# Side-chain swaps in a minibinder against a Phytoplasma NifU domain

The binder covered a largely helical surface on the NIF system FeS cluster assembly NifU N-terminal domain-containing protein from Phytoplasma, where hydrophobic side chains lay among charged and polar ones. All structures and outcomes here are unverified predictions from a structural model.

Target sequence: MKIDELYRKIILDNYHNPFNKGLLFNEKEKKYLILEAKNIFCNEFIKIQIFFNQDNILDIRYETEGCVILTASASLMSFFLKKIDLDLCISKIDNFLKMVKNQKFDSEKIDKDLYSFKNISFFPSKIHCVAMPWKLTSKIIKKYIKINLKNF

Starting binder, 72 residues: GIIFQDTREFEFYVEMRIMELQQREDELSDEERRDLALLLRVHAYLAKASQAEKEAVMQLFQNNPKLNAIFQ

Predicted complex (target, then binder):
Amino acid sequence: MKIDELYRKIILDNYHNPFNKGLLFNEKEKKYLILEAKNIFCNEFIKIQIFFNQDNILDIRYETEGCVILTASASLMSFFLKKIDLDLCISKIDNFLKMVKNQKFDSEKIDKDLYSFKNISFFPSKIHCVAMPWKLTSKIIKKYIKINLKNF
Amino acid sequence: GIIFQDTREFEFYVEMRIMELQQREDELSDEERRDLALLLRVHAYLAKASQAEKEAVMQLFQNNPKLNAIFQ
């Protein structure tokens, strides 16, 4: 299988069978921090719910509307950021965003399936689709840290 | 041949193939240069197309072996 066919397959698999897709409602969602983002010009929407313990993401859920790449990015992000330390999450988000923007990044710290998005910089109109879940998750993490700093 | 499950998947194949060809633009065969030019026009059309127009273009690429082969 050519490497390009593998990348297409990884993205399509994450569109058709996404990890962690589906929001919680009512009483179940109360323990989650929640943000949403939309781009009305491209009809793109994402909402992310994150349940934290003190030091990591215990659960991350999302809903998307938009292109294949948006959903696939959210799916892979949710898989790789779940159950790791928040410091590592921030580092992984920053490194991934550098990669998709064609900036200098640490290639050894990009999880293998995430390389499917490496060449998205050749299609600049799609960079925001790839980045949107990661940027929004970064905002939720920063909100959580702010809340916990104020309680000390 | 490649079968597209919906127009979003077809648009994804168009976008990915453009990206793949552009990253090695200096090394393209004459056929690949023609494929890239065609896909750029298709992509521009799809950006403004109705759902019905998108479905029509998708069916052309699915049912024409020469066009379908562009995606390998």

The binder's first helix spanned two target patches. One included Arg8, Ile11, Leu12, Val68 and Ile69, and the other Asn119, Ile120, Phe122, Phe123 and Lys126. Every swap was made in the binder, and each mutant was compared with the running best, initially the starting design.

## Glu9 to Lys, Ile18 to Leu

The Lys9/Leu18 mutant had lower predicted affinity than the starting design, which remained the running best. Glu9 had rested against target Leu12 and hydrogen-bonded to target His16, while Ile18 had contacted target Phe123. The mutant could not be placed reliably, so the effects of reversing a charge and moving a methyl branch stayed unclear.

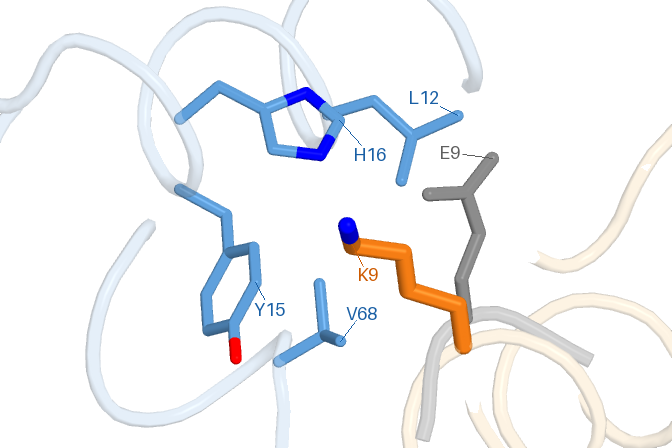
Glu9 to Lys near target Leu12, Tyr15, His16 and Val68, with the old side chain gray, the new one orange and target residues blue. Dashes in these pictures mark polar contacts in a single prediction; the discussion ignores those that don't recur across predictions.

## Met19 to Ile, Phe71 to Leu

Binding was modelled for Ile19 with Leu71, which helped greatly and became the running best. Ile19, in the first helix, kept methionine's contacts with target Asn119 and Ile120 and added Phe123. A branched, less flexible side chain may have suited this hydrophobic patch. Leu71, in the fourth helix, preserved a backbone hydrogen bond to target Arg8. Neither swap could be credited alone.

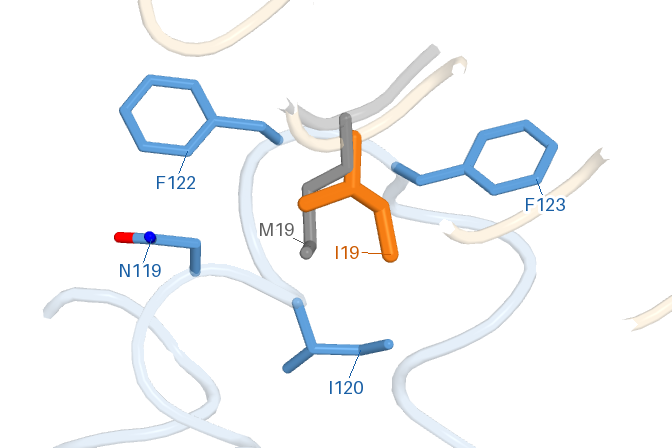
Met19 to Ile beside target Asn119, Ile120, Phe122 and Phe123.

## Glu15 to Lys, Ile18 to Met, Gln22 to Arg

Introducing Lys15, Met18 and Arg22 gave much looser predicted binding and no dependable binding position. Glu15 had formed a salt bridge with target Lys126, so a lysine there plausibly turned attraction into repulsion. Ile18 and Gln22 had lain against target Phe123 and Phe122, respectively, and their replacement may also have mattered.

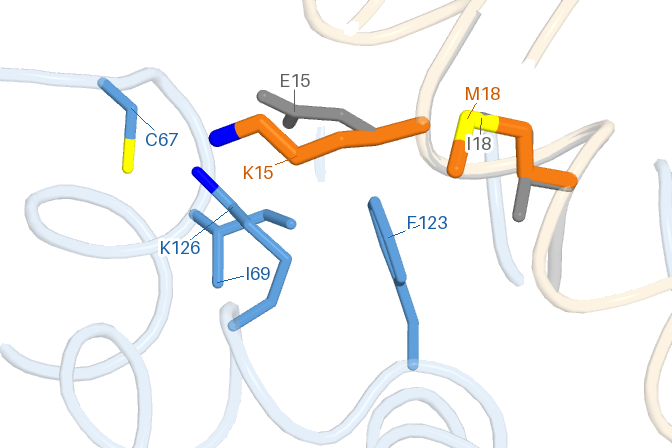
Glu15 to Lys and Ile18 to Met, laid onto the earlier design's pose, near target Ile69, Phe123 and Lys126.

## Arg8 to His, Ile18 to Leu

For the His8/Leu18 mutant, computed affinity fell far below the running best. Binder Arg8 had made a salt bridge with target Glu65 and a hydrogen bond to the backbone of target Gly66. Histidine, shorter and mostly neutral, made neither and only grazed the surface. Leu18 still met target Phe123, making position 8 the more visible loss.

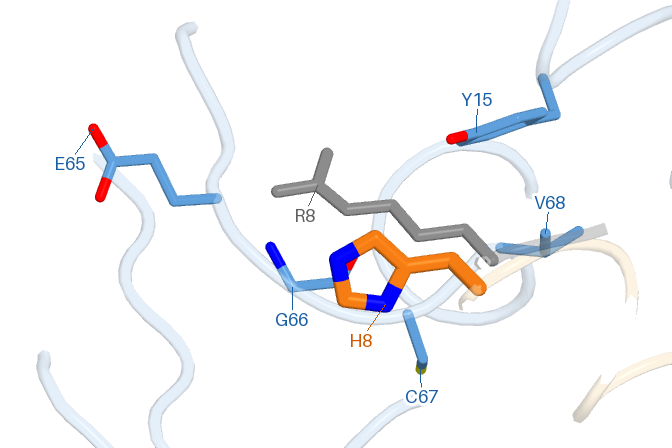
Arg8 to His near target Tyr15, Glu65, Gly66 and Val68.

## Met16 to Ala, Leu40 to Ile

The combination of Ala16 and Ile40 hurt predicted binding. Met16 had lain against target Arg8 and Ile11, but alanine reached only Arg8, probably leaving hydrophobic surface uncovered. Binder Ile19 also lost target Ile120. Position 40, in the second helix, had no consistent target contact before or after.

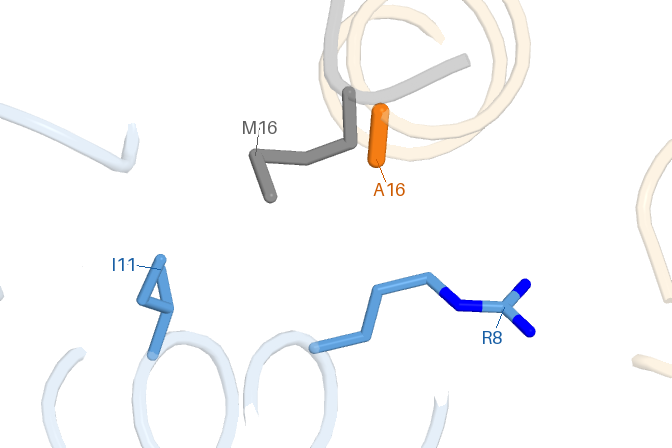
Met16 to Ala beside target Arg8 and Ile11.

## Glu15 to Gln, Ile19 to His, Glu20 to His

With Gln15, His19 and His20 introduced, binding was expected to be much looser, and the placement was uncertain. The swaps removed the acids that had paired with target Lys126 and Arg8, and put a polar ring where Ile19 had met target Ile120 and Phe123. Any of these could have contributed.

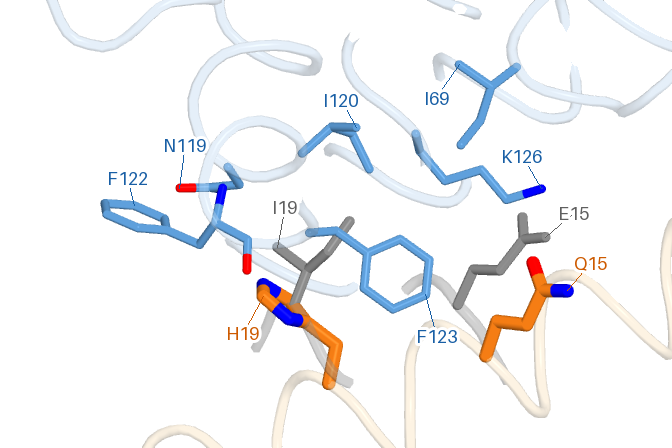
Ile19 to His and Glu15 to Gln near target Asn119, Ile120, Phe123 and Lys126.

## Asp6 to Leu, Gln22 to Glu

The Leu6/Glu22 mutant showed decreased predicted affinity relative to the running best. Loop position 6 still only brushed target Tyr15, and Glu22 still touched target Phe122. Nearby, binder Gln23 lost its hydrogen bond to target Asn119 and its contact with Phe122. A negative charge beside that aromatic ring may have been unfavorable.

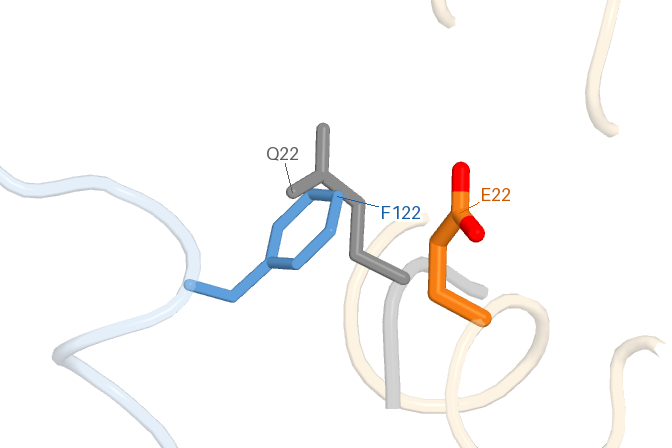
Gln22 to Glu beside target Phe122.

## Glu9 to Val, Gln22 to Met, Met58 to Lys

Modelled together, Val9, Met22 and Lys58 helped binding, and all three entered the running best. Val9 exchanged glutamate's contacts with target Leu12 and His16 for one with Tyr15, while binder Gln5 gained a hydrogen bond to His16. Met22 stayed against target Phe122. Nonpolar side chains plausibly suited both aromatic neighbors, though neither swap was isolated. Position 58, in the third helix, made no lasting target contact.

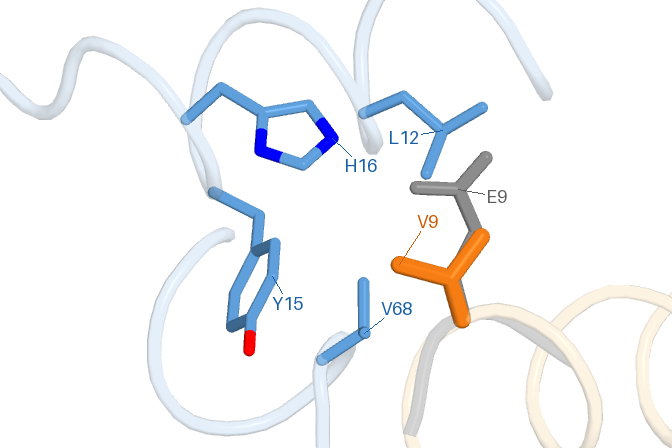
Glu9 to Val near target Leu12, Tyr15, His16 and Val68.

## Phe12 to Met, Glu15 to Tyr, Leu71 to Met

Bringing in Met12, Tyr15 and Met71 loosened predicted binding sharply. Phe12 had nestled among target Arg8, Ile11, Leu12, Val68 and Ile69, whereas methionine retained only Leu12 and Val68. Binder Tyr15 reached target Ile69 but gave up the salt bridge with Lys126, and Met71 lost the backbone hydrogen bond to target Arg8. The loss may have been shared among these sites.

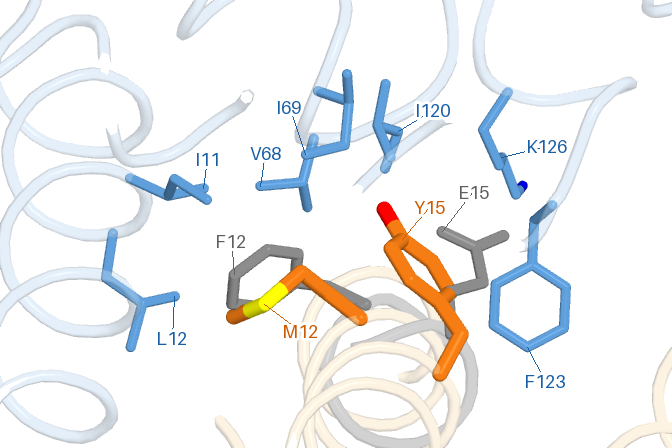
Phe12 to Met and Glu15 to Tyr near target Ile11, Leu12, Val68, Ile69, Phe123 and Lys126.

## Ile18 to Leu, Glu20 to Ala, His43 to Met

The Leu18/Ala20/Met43 mutant had far lower computed affinity than the running best. Glu20 had sat close to the like charge of target Asp4 while forming a salt bridge with target Arg8. Alanine removed both interactions, and the bridge may have been worth more than the relief. Leu18 kept target Phe123, but Met43 lost the contact that histidine had made with it from the second helix.

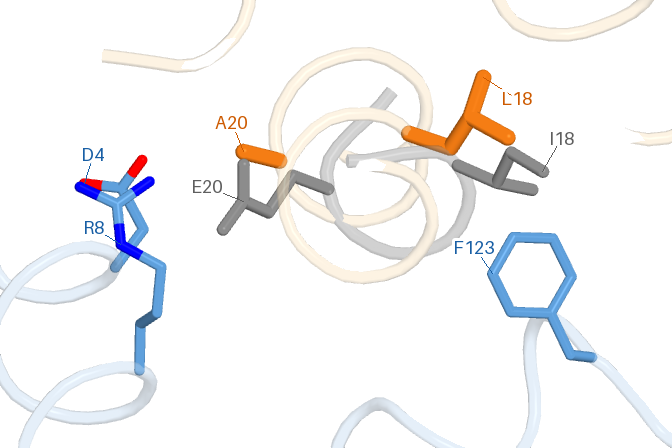
Glu20 to Ala and Ile18 to Leu near target Asp4, Arg8 and Phe123.

## Phe4 to Leu, Glu20 to Ser

Pairing Leu4 with Ser20 hurt modelled binding. Serine hydrogen-bonded to target Asp4, but this apparently did not repay the lost salt bridge with target Arg8. Binder Met16 also lost target Ile11, and binder Gln23 its hydrogen bond to target Asn119. Loop position 4 held no stable target contact in either form.

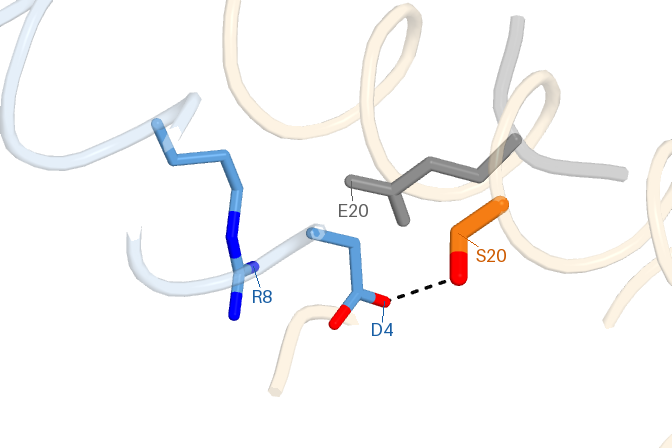
Glu20 to Ser beside target Asp4 and Arg8.

## Arg8 to Lys, Tyr13 to His

Introducing Lys8 and His13 gave tighter predicted binding, and this mutant became the running best. Lys8 kept the hydrogen bond to the target Gly66 backbone, though not the salt bridge with Glu65, suggesting that the bridge was dispensable. His13 replaced tyrosine's packing against target Arg8 and Leu12 with a hydrogen bond to that arginine, and binder Val9 gained Leu12. The smaller ring may have allowed a better fit, but the swaps were not separated.

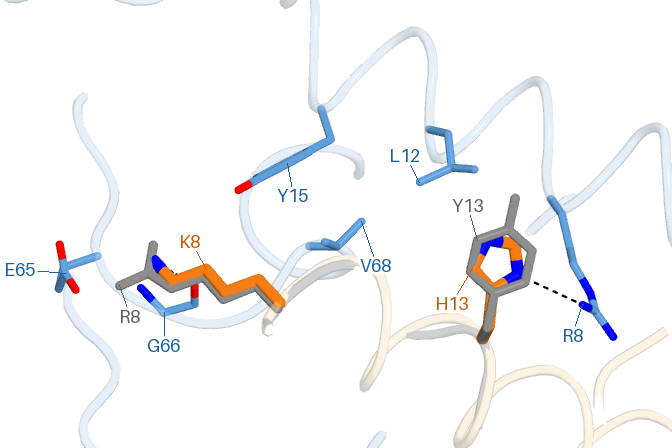
Arg8 to Lys and Tyr13 to His near target Arg8, Leu12, Glu65 and Gly66.

## Lys8 to Arg, Val9 to Ala

For the Arg8/Ala9 mutant, predicted affinity dropped steeply relative to the running best. Arginine recovered the salt bridge with target Glu65 and kept the bond to Gly66. Alanine, however, lost valine's packing against target Leu12 and Tyr15, only skimming Leu12 and Val68. Since arginine had served in earlier running bests, the smaller residue at position 9 was the likelier cause.

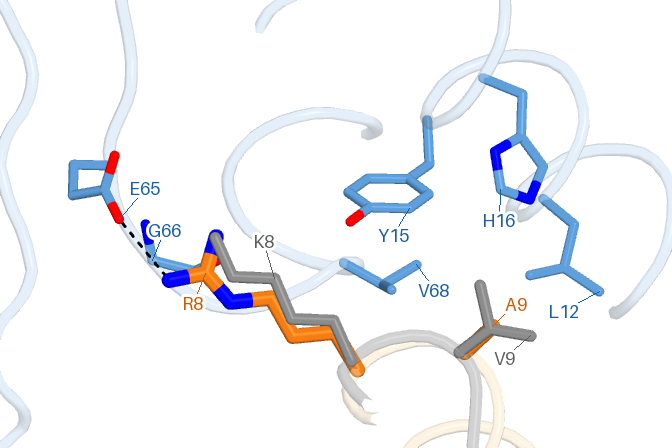
Lys8 to Arg and Val9 to Ala near target Leu12, Tyr15, Glu65 and Gly66.

## Gln5 to Phe, Val9 to His, Gln72 to Asn

Binding was computed for Phe5, His9 and Asn72, which together hurt it greatly. Phe5 settled against target His16, which glutamine had only brushed, and the terminal Asn72 made slight contact with target Arg8. His9 lost valine's close fit against target Leu12 and Tyr15, again suggesting that this site preferred a compact hydrophobic group.

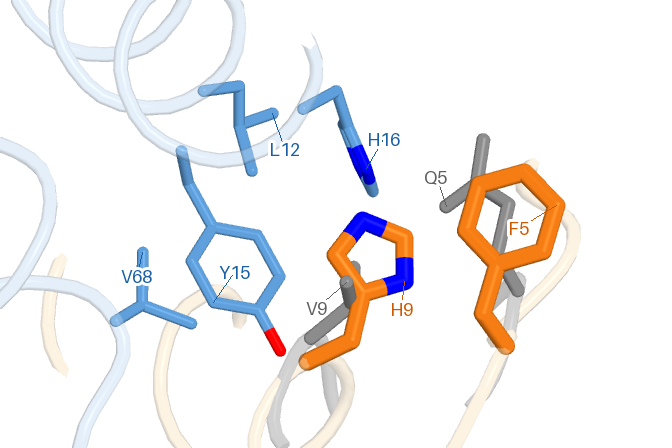
Val9 to His and Gln5 to Phe near target Leu12, Tyr15, His16 and Val68.

## Glu20 to Met, Gln23 to Leu, Leu71 to Met

With Met20, Leu23 and Met71 in place, expected binding was much looser. Met20 touched target Asp4 but could not form a salt bridge with Arg8. Leu23 stayed against target Asn119 but lost glutamine's hydrogen bond to it and the contact with Phe122. Met71 kept its backbone bond, so the missing polar side chains seemed the likelier explanation.

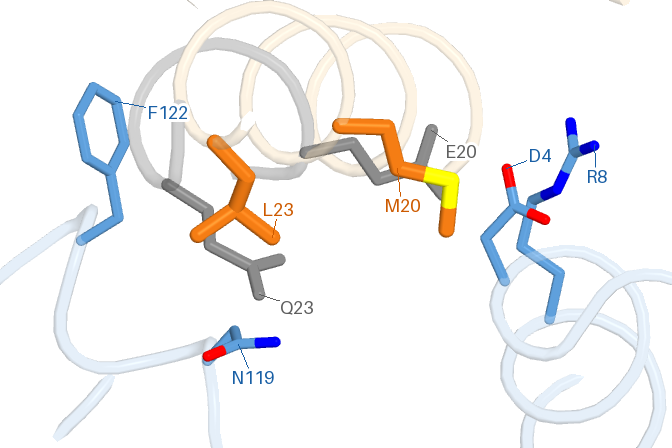
Gln23 to Leu and Glu20 to Met near target Asp4, Arg8, Asn119 and Phe122.

## Phe12 to Trp, His43 to Tyr

The Trp12/Tyr43 mutant fell far below the running best in modelled affinity. Both larger rings kept their predecessors' target partners: the cluster around Ile11 and Val68 for Trp12, and Phe123 for Tyr43. Binder Val9 lost target Leu12, and binder Met16 lost target Ile11. Crowding was possible, but the contacts did not fully explain so large a drop.

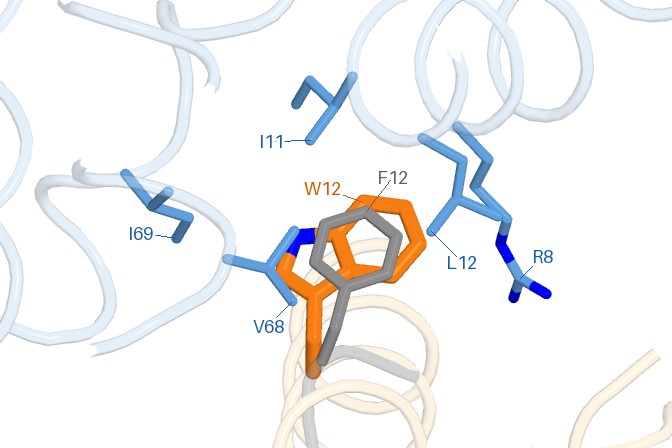
Phe12 to Trp among target Arg8, Ile11, Leu12, Val68 and Ile69.

## Met16 to Phe, Ile18 to Ala, Ile19 to Phe

Together, Phe16, Ala18 and Phe19 hurt predicted binding severely. Phe16 added target Asp4 and Tyr7 to methionine's partners, but Ala18 hardly reached target Phe123. Phe19 lost Phe123 and only grazed target Asn119, Ile120 and Phe122. Wider contact on one patch apparently could not offset a poorer fit on the other.

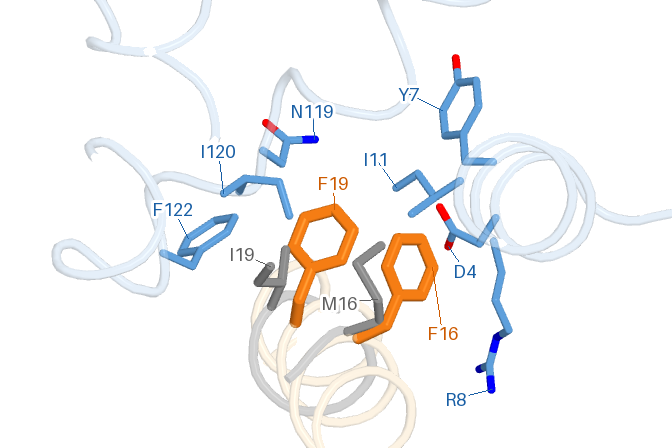
Ile19 to Phe and Met16 to Phe near target Asp4, Tyr7, Ile11, Asn119, Ile120 and Phe122.

## Lys8 to Glu, Val9 to Met, Phe12 to Val

Introducing Glu8, Met9 and Val12 gave far looser computed binding, with no trustworthy arrangement of the complex. Glutamate could not donate lysine's hydrogen bond to target Gly66 and may have repelled target Glu65. Val12 was probably too small for phenylalanine's hydrophobic site. The effect of Met9, replacing valine beside target Leu12 and Tyr15, was unresolved.

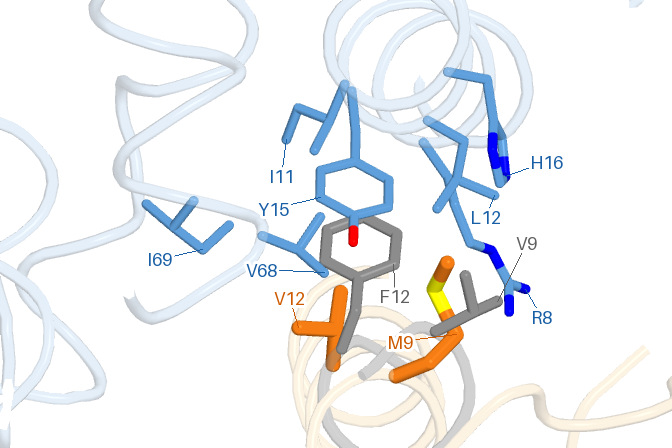
Phe12 to Val and Val9 to Met near target Ile11, Leu12, Tyr15, Val68 and Ile69.

## Glu15 to Asn, Leu71 to Phe

The Asn15/Phe71 mutant had much lower predicted affinity than the running best and could not be positioned with confidence. Shorter, neutral asparagine could not reproduce the salt bridge with target Lys126. Phe71 had made the same backbone bond to target Arg8 as leucine in the starting design, so suspicion fell mainly on position 15, although the reversion may also have contributed.

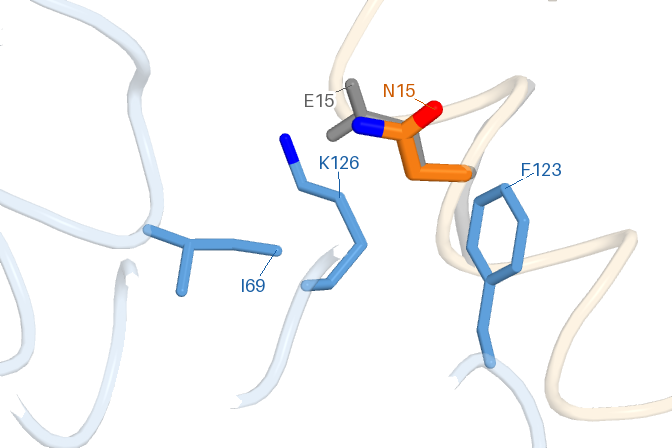
Glu15 to Asn, laid onto the earlier design's pose, near target Ile69, Phe123 and Lys126.

## What the predictions favored

The best design overall carried Arg8 to Lys, Glu9 to Val, Tyr13 to His, Met19 to Ile, Gln22 to Met, Met58 to Lys and Phe71 to Leu. Its interface was modelled with confidence, and its predicted binding was far better than at the start.

Final binder: GIIFQDTKVFEFHVEMRIIELMQREDELSDEERRDLALLLRVHAYLAKASQAEKEAVKQLFQNNPKLNAILQ

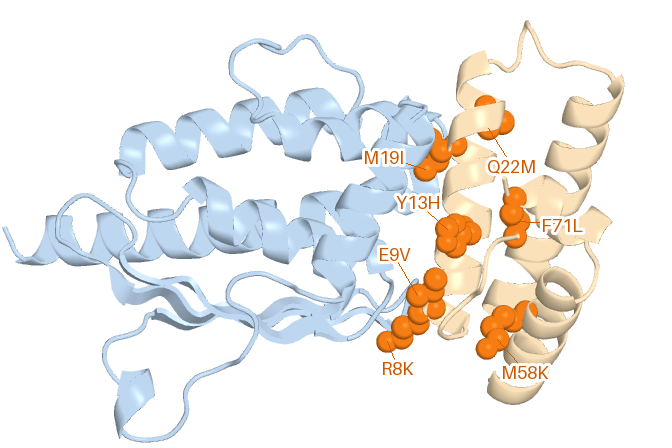
The whole final complex, with the target pale blue, the binder pale orange and side chains that differ from the start as orange spheres.

The predictions favored closely fitted hydrophobic groups along the binder's first helix: Val9 against target Leu12 and Tyr15, Phe12 in the cluster around target Val68, Met16 against target Ile11, and Ile18 and Ile19 against target Phe123, supported by binder His43.

Around them, the favored polar residues had specific target partners: Lys8 with the Gly66 backbone, Glu15 with Lys126, His13 and Glu20 with Arg8, and Gln23 with Asn119. The backbone of binder Leu71 also bonded to target Arg8.

Because swaps always came in groups, each preference was an inference. The predictions argued against removing the acid at binder position 15 or 20, shrinking 9, 16 or 18 to alanine, resizing Phe12, or placing a ring at 9 or 19. On this surface, they favored preserving fit and charge pairing over adding bulk.